# Fitting a minibinder to an aromatic patch with a charged rim

How do you cover a patch of aromatic side chains while satisfying the charges around it? Nonpolar surfaces benefit from being buried, but charged groups pay to leave water unless they find a partner. That is the problem posed by our target, a DUF3791 domain-containing protein from an unclassified Fibrobacter. All structures and binding outcomes here come from computation rather than measurement.

Here is the target, possibly one domain of the protein: MAVKCMSHDLDYRKTHLAVAAIENAALKLGVDSADLFARLQKYGIVKDGLFSFYEELHTQSLDWVSDFIIESLQNREAREV

And here is our starting 64-residue minibinder: MKFSREDRKELRNLFDFMGLTDEQFEIFIEAVNEDDVSELKEFLPERYLNFVLKVLRKIKRRNQ

Folding the sequences together gives this model.
């Protein structure tokens, strides 16, 4: 469905991808999606990852994007010290 | 290819997002500068290598 403001259409698609990928990732990990979101936000994976690279990510399957953010989160958490 | 400050920052941000090391980033940059990415699979996980190259293709299109 097209939105009346063109700039908001891109923001909506970015948010939709992020919500879908995070909820699917939470299902795959067996964790609460809000807790997963908080872990991702800590490292900027939503804004600086999913939103920033939307063009490249949205053409992948949902499972691919979910696996990508899980792996990225695990990498970032493993390097935290 | 020479990277603008903004393009190098975008690639730096991508490597940070993926949780890859500074060494992996510098190896990638040097390989692209030498126009020879053939050995990168030894230093980057395959999923990440393929995705980084996709982002690089975007940057190249943008710079024409």
């Amino acid at each position: 469905m097209a939105v009346k403001c063109m700039s908001h259409d891109l923001d909506y698609r970015k948010t939709h991808l992020a919500v879908a990928a995070i909820e699917n990732a939470a299902l795959k990990l067996g964790v609460d999606s809000a807790d997963l979101f908080a872990r991702l936000q800590k490292y900027g994976i939503v804004k600086d990852g999913l939103f920033s690279f939307y063009e490249e990510l949205h053409t992948q399957s949902l499972d691919w994007v979910s696996d990508f953010i899980i792996e990225s989160l695990q990498n970032r958490e493993a390097r935290e010290v | 290819m020479k990277f603008s400050r903004e393009d190098r920052k975008e690639l730096r941000n991508l490597f940070d997002f993926m949780g890859l090391t500074d060494e992996q980033f510098e190896i990638f940059i040097e390989a692209v500068n030498e126009d020879d990415v053939s050995e990168l699979k030894e230093f980057l996980p395959e999923r990440y290598l393929n995705f980084v190259l996709k982002v690089l293709r975007k940057i190249k299109r943008r710079n024409q």

The target offers the rings of F53, W64 and F68, bordered by acidic D48, E55, E56 and E71 and basic R76 and R79. The binder meets them mainly with helices 1 and 4. A script makes each mutant from the best design so far, which we call the incumbent.

## 1. R47E+K54M+R61M

We begin on helix 4. Binder R47 lies against target W64, F68 and E71, forming a salt bridge with the last. K54 hydrogen-bonds to target T59 and the E56 backbone, and R61 pairs with target E55.

Think of this combination as a predicted downgrade to binding. E47 only grazes W64, M54 rests on E56 without the hydrogen bonds, and M61 has no lasting partner. Stripping positive charge from beside an acidic rim probably hurts, though we cannot apportion the blame.

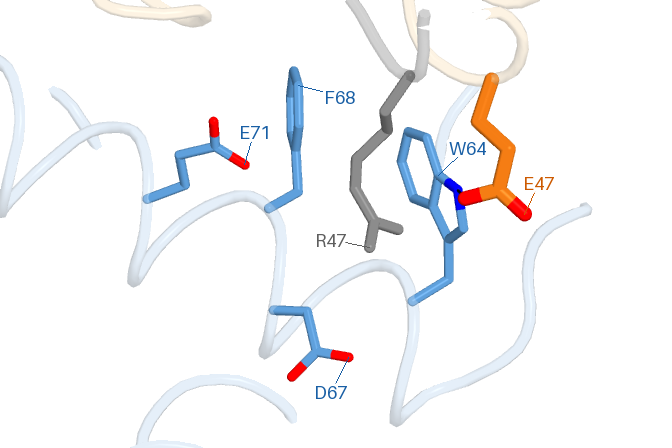
Binder edit R47E beside target W64, D67, F68 and E71, with the old side chain gray, the new one orange and target residues blue. In every panel, a dashed line is a polar contact in that particular model; the description keeps to bonds found in a majority of the models.

## 2. K58R

Binder K58, also on helix 4, leans on target E56 and forms a salt bridge with it. If K58R is introduced, the computed verdict for binding is improvement.

Arginine keeps that bridge and also lies against target E55. Its longer reach and broad charged tip may suit these adjacent acids. We carry K58R forward.

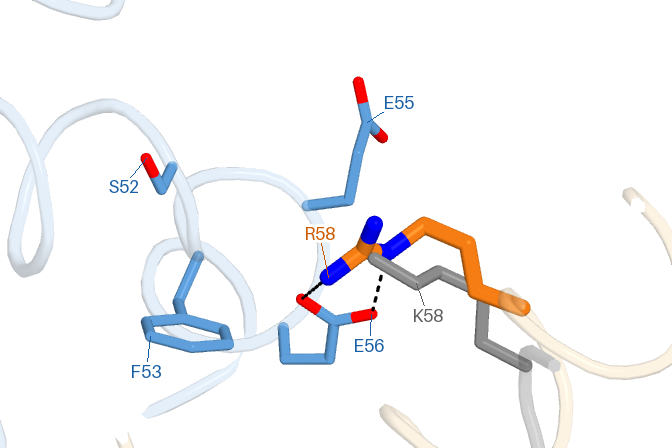
Binder edit K58R with target S52, F53, E55 and E56.

## 3. M18L

On helix 1, the backbone of binder M18 hydrogen-bonds to target N75. As for M18L, this mutant is predicted to bind much like the incumbent.

Leucine retains the bond, which needs no particular side chain, and adds contact with target F68. That brings no evident benefit, so methionine stays.

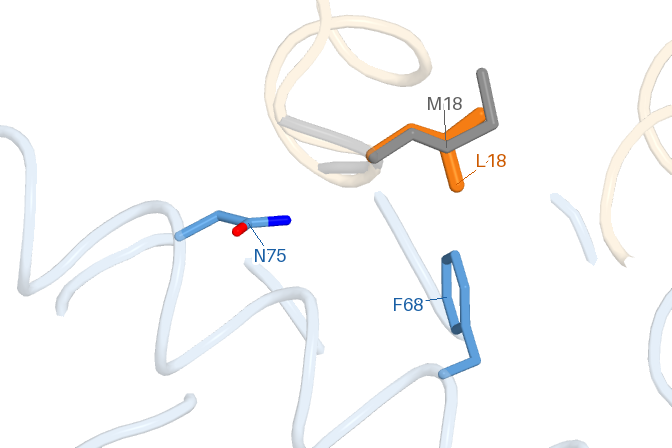
Binder edit M18L with target F68 and N75.

## 4. R47G

In the incumbent, binder R47 forms a salt bridge with target E71. According to the prediction, R47G makes the binder far worse at holding the target.

The bridge disappears, and glycine scarcely reaches target W64. Losing the charge pair is a likely cause, consistent with mutant 1, and glycine's flexibility may also loosen helix 4.

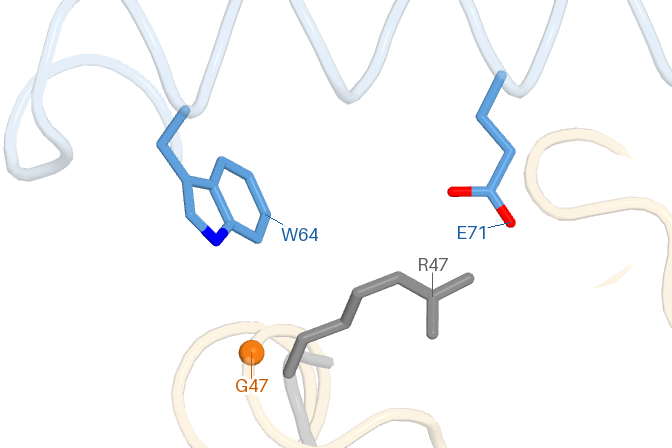
Binder edit R47G with target W64 and E71.

## 5. F17L

Binder F17, on helix 1, touches target I45, D48, G49, F53, F68 and S72, while its backbone bonds to N75. Given F17L, the mutant is expected to surpass the incumbent in binding.

Leucine keeps F53, F68, S72 and N75, adding contact with target R76 and a backbone hydrogen bond to S72. Nearby, binder N13 now bonds to target D48 and R76, and binder D16 pairs with R76. A smaller hydrophobe may let these polar neighbors settle into place. F17L joins the incumbent.

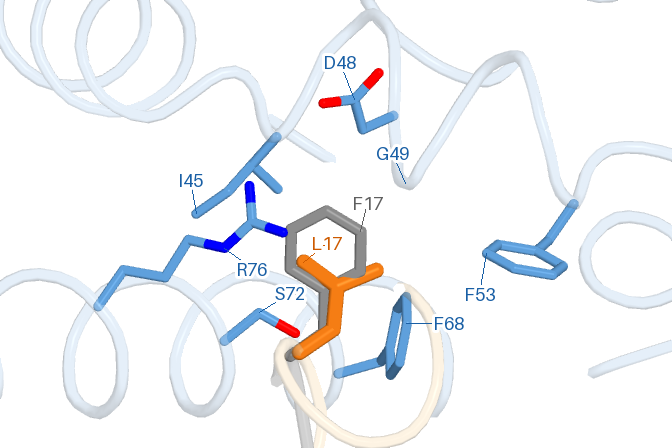
Binder edit F17L among target I45, D48, G49, F53, F68, S72 and R76.

## 6. N13Q

Binder N13, a helical turn away, hydrogen-bonds to target R76 and the D48 backbone. If we introduce N13Q, what we see in the model is roughly steady binding.

The longer amide keeps the D48 bond, touches target F53 and bonds to target S52 in place of R76. This looks like an even trade, and we keep N13.

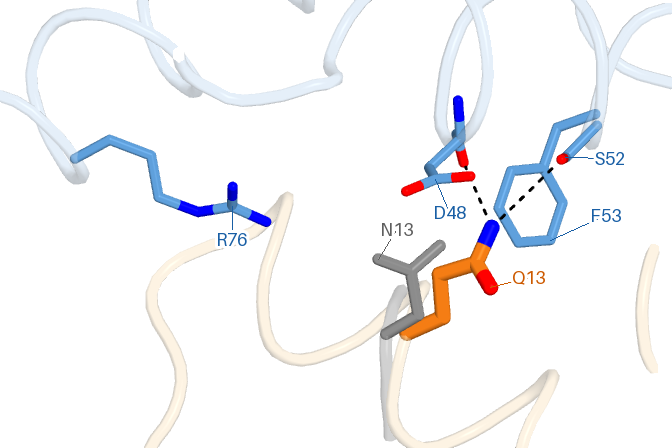
Binder edit N13Q with target D48, S52, F53 and R76.

## 7. V55N

Binder V55, on helix 4, nestles against target F53 and E56. Think of V55N as a large downgrade to predicted binding.

No reliable bound arrangement emerges, so we cannot describe new contacts. Plausibly, an amide pressed against F53 gives up water without finding replacement hydrogen bonds.

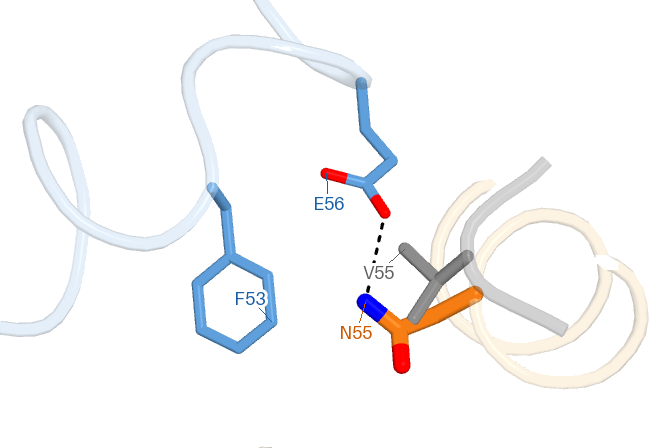
Binder edit V55N with target F53 and E56.

## 8. L20K

Binder L20 sits in the loop after helix 1, its backbone bonded to target R79. If L20K is introduced, the predicted verdict is essentially no change in binding.

Lysine makes no persistent target contact, suggesting that the loop's bond contributes little. The incumbent stands.

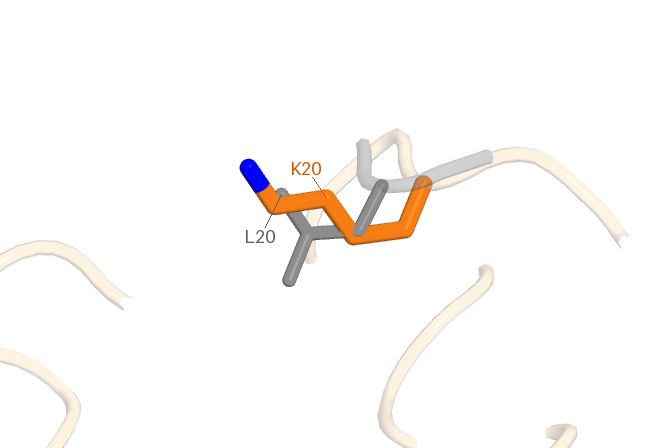
Binder edit L20K, with no target residue near enough to draw.

## 9. L14Y+V55R+R58H

Binder L14, on helix 1, touches target F53. On helix 4, V55 meets target F53 and E56, and R58 pairs with target E55 and E56. With these edits, the mutant is predicted to bind far more loosely.

Its placement on the target is uncertain. Tyrosine might crowd F53, arginine puts charge at a nonpolar contact, and mostly neutral histidine is a poor salt-bridge partner. Any of these could be responsible.

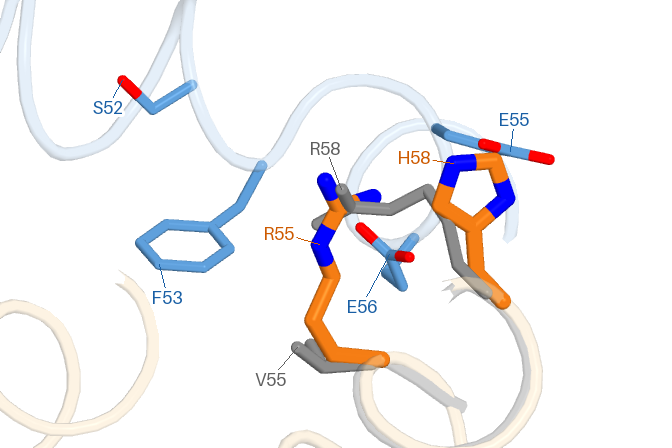
Binder edits R58H and V55R, laid onto the earlier design's pose, with target S52, F53, E55 and E56.

## 10. E10D

Binder E10, on helix 1, rests against target F53. According to the prediction, E10D makes the binder worse at holding the target.

Aspartate hardly reaches the ring, and binder L17 loses contact with target F53 and F68. The charge is unchanged, so length probably matters: glutamate's extra methylene offers nonpolar surface to the ring.

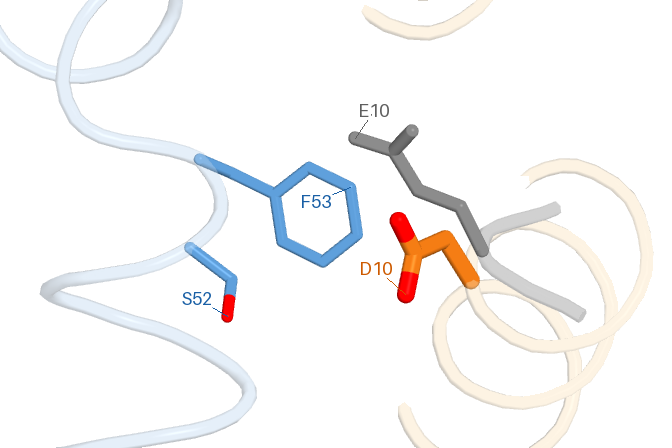
Binder edit E10D with target S52 and F53.

## 11. M18L

We return to binder M18, still bonded through its backbone to target N75, but now next to L17. Given M18L, the mutant is expected to roughly equal the incumbent in binding.

Leucine gains target F68 but loses the N75 bond, and binder N13 and L17 let go of target R76. Gains and losses may cancel, and the edit is left behind.

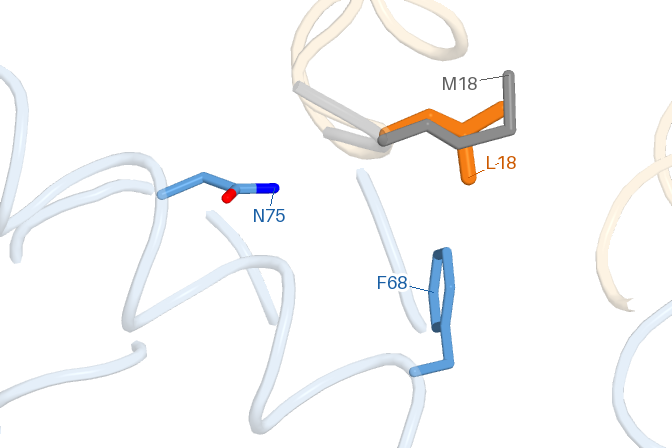
Binder edit M18L beside target F68 and N75.

## 12. R58Q

Binder R58 forms salt bridges with target E55 and E56. If we introduce R58Q, what we expect to see is looser binding.

Glutamine still touches E56 but cannot pair charges, and binder F51 slips off target F53 and F68. Together with mutant 2, this suggests that both positive charge and arginine's shape count here.

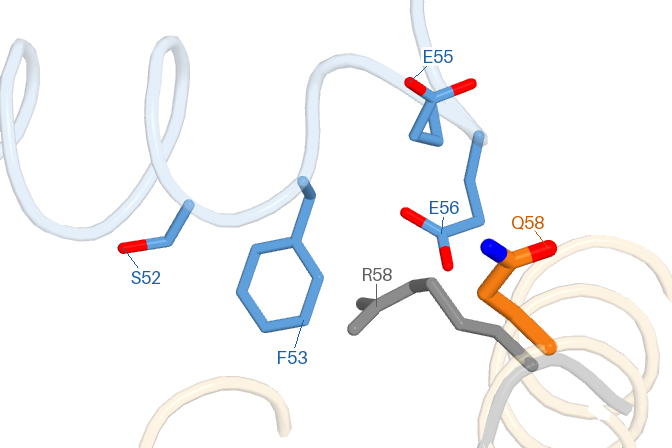
Binder edit R58Q with target S52, F53, E55 and E56.

## 13. N13T+L40I+F43M

Binder N13 bonds to target R76 and the D48 backbone, whereas L40 and F43, on helix 3, have no regular target partner. Think of this trio as a predicted upgrade to binding.

Threonine rests against D48 without those hydrogen bonds, and I40 and M43 stay off the interface. The contacts do not explain the gain. Packing within the binder might change, but no single edit can take credit. All three go forward.

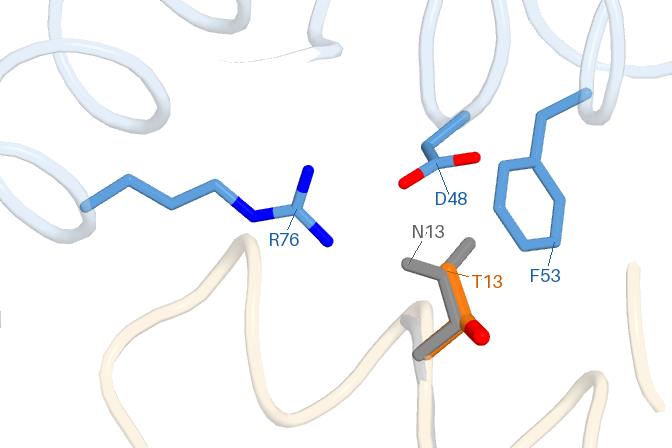
Binder edit N13T with target D48, F53 and R76.

## 14. S38E

Binder S38, on helix 3, has no sustained contact with the target. If S38E is introduced, the modelled verdict for binding is no appreciable change.

Glutamate finds no target partner either, so its charge presumably stays in water. Serine remains.

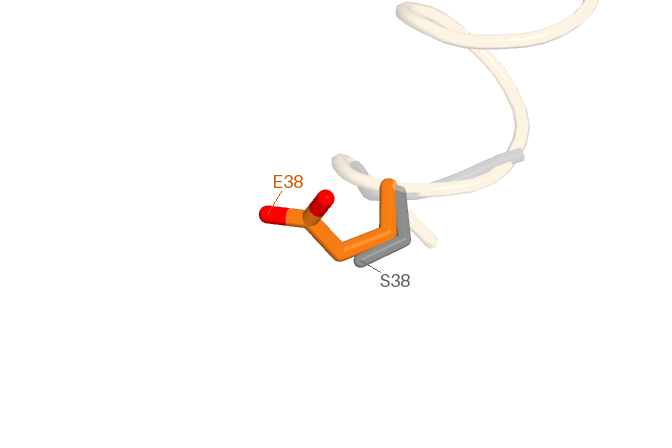
Binder edit S38E, with no target residue within drawing range.

## 15. R12K+M18L+F28L

Binder R12 on helix 1 and F28 on helix 2 lack stable target contacts, while M18 has its backbone bond to target N75. As for this combination, it is predicted to bind more loosely.

L18 keeps that bond and touches target F68, which binder L17 releases. K12 and L28 remain off the interface. Since M18L alone has been neutral, the other edits may disturb the binder's own structure, but the contacts cannot settle this.

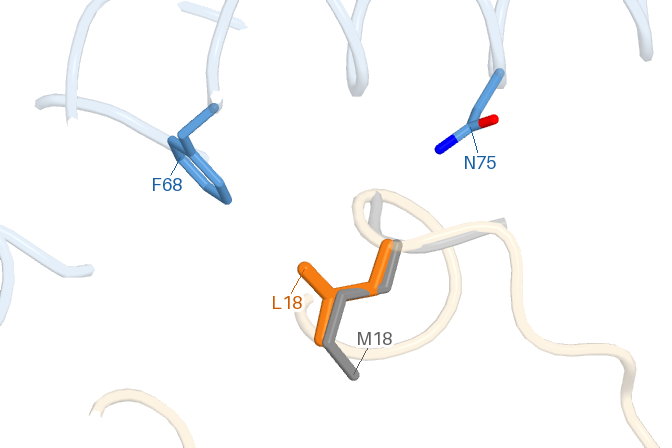
The binder's M18L edit with target F68 and N75.

## 16. Y48W

Binder Y48, on helix 4, lies against target W64 and F68 and hydrogen-bonds to E71. According to the prediction, Y48W makes the binder much worse at holding the target.

Tryptophan still meets F68 and bonds to E71, but loses W64, while binder L17 loses target R76. The larger ring system probably fits poorly in a space that suits tyrosine.

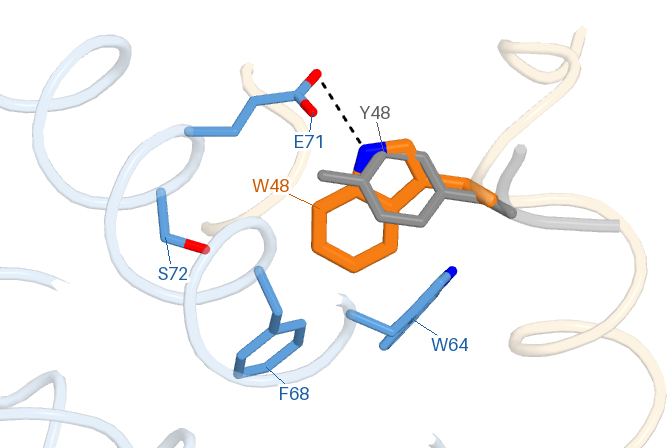
Binder edit Y48W with target W64, F68, E71 and S72.

## 17. M18L

Now binder M18, with its backbone bond to target N75, changes alone in the current incumbent. Given M18L, binding is expected to stay about level.

Leucine keeps the bond and reaches target F68 as binder Y48 loses that ring. We retain methionine, and can infer that the decline in mutant 15 involves R12K, F28L or both.

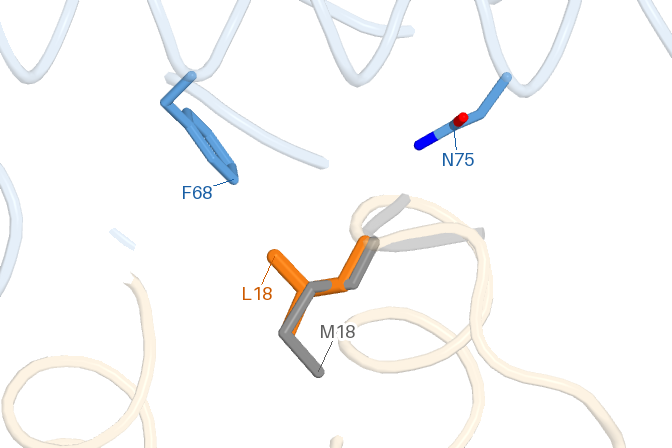
Binder edit M18L alongside target F68 and N75.

## 18. E10D+L17M+R58Y

Binder E10 touches target F53. L17 contacts target F53, F68, S72, N75 and R76, and R58 lies along target E55 while pairing with E56. If we introduce these edits, what we see is far looser predicted binding.

The model gives no trustworthy complex to inspect. E10D and the loss of charge at 58 are already suspect from mutants 10 and 12, but the role of L17M is unknown.

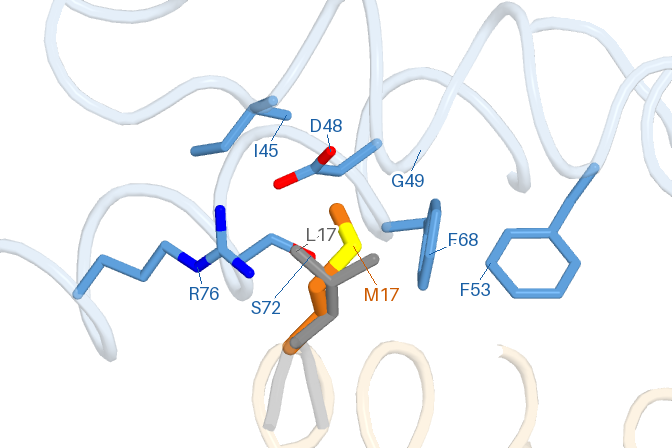
Binder edit L17M among target I45, D48, G49, F53, F68, S72 and R76.

## 19. L20K

Binder L20 now only brushes target R79 from its loop. Think of L20K as a neutral edit for predicted binding.

The lysine backbone bonds to R79, while binder L17 loses its contact with target F68 and its bond to S72. As in mutant 8, the R79 bond seems to matter little, and the incumbent stays.

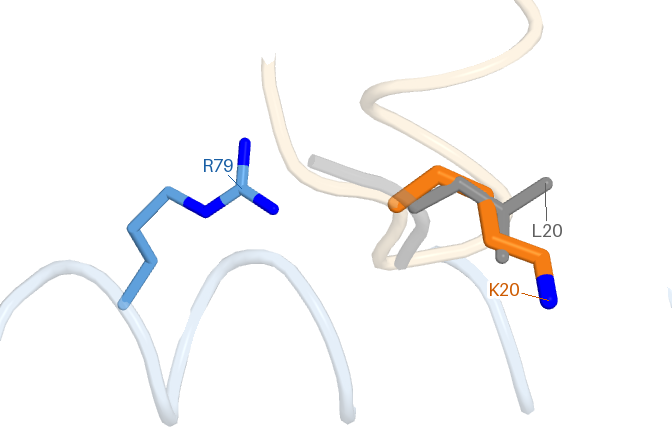
Binder edit L20K with target R79.

## What this target wants

The best design carries N13T+F17L+L40I+F43M+K58R. It is predicted to bind far better than the starting design, with a confidently modelled interface.

Here is its sequence: MKFSREDRKELRTLFDLMGLTDEQFEIFIEAVNEDDVSEIKEMLPERYLNFVLKVLRRIKRRNQ

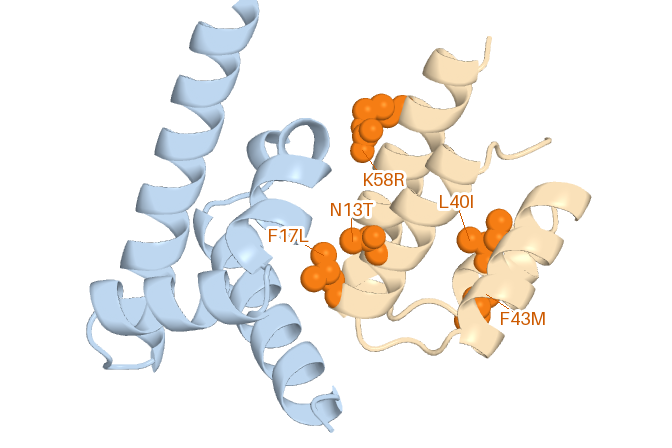
The whole final complex, with the target pale blue, the binder pale orange and side chains that differ from the start as orange spheres.

At the center, the predictions favor nonpolar side chains of well-matched size. Binder L14, L17, F51 and V55 surround target F53, while binder Y48 and F51 cover target W64 and F68. Leucine is preferred to phenylalanine at 17, and tyrosine strongly to tryptophan at 48. The case for L14 and F51 rests on contacts, since neither is edited alone.

At the rim, the predictions favor arginine at binder positions 47 and 58, facing target E71 and E56, and glutamate at 10, long enough to reach target F53. Binder K54 bonds to target T59, and binder D16 pairs with target R76 and R79, though their separate contributions are untested. Binder T13, I40 and M43 are supported only as a group, and positions 18, 20 and 38 tolerate the substitutions tried.

The predictions argue against removing those arginines, shortening the side chain at 10, enlarging the ring at 48 or placing a polar group at 55. They favor a close nonpolar fit over the target's rings, with long, positively charged side chains reaching the acids on either side.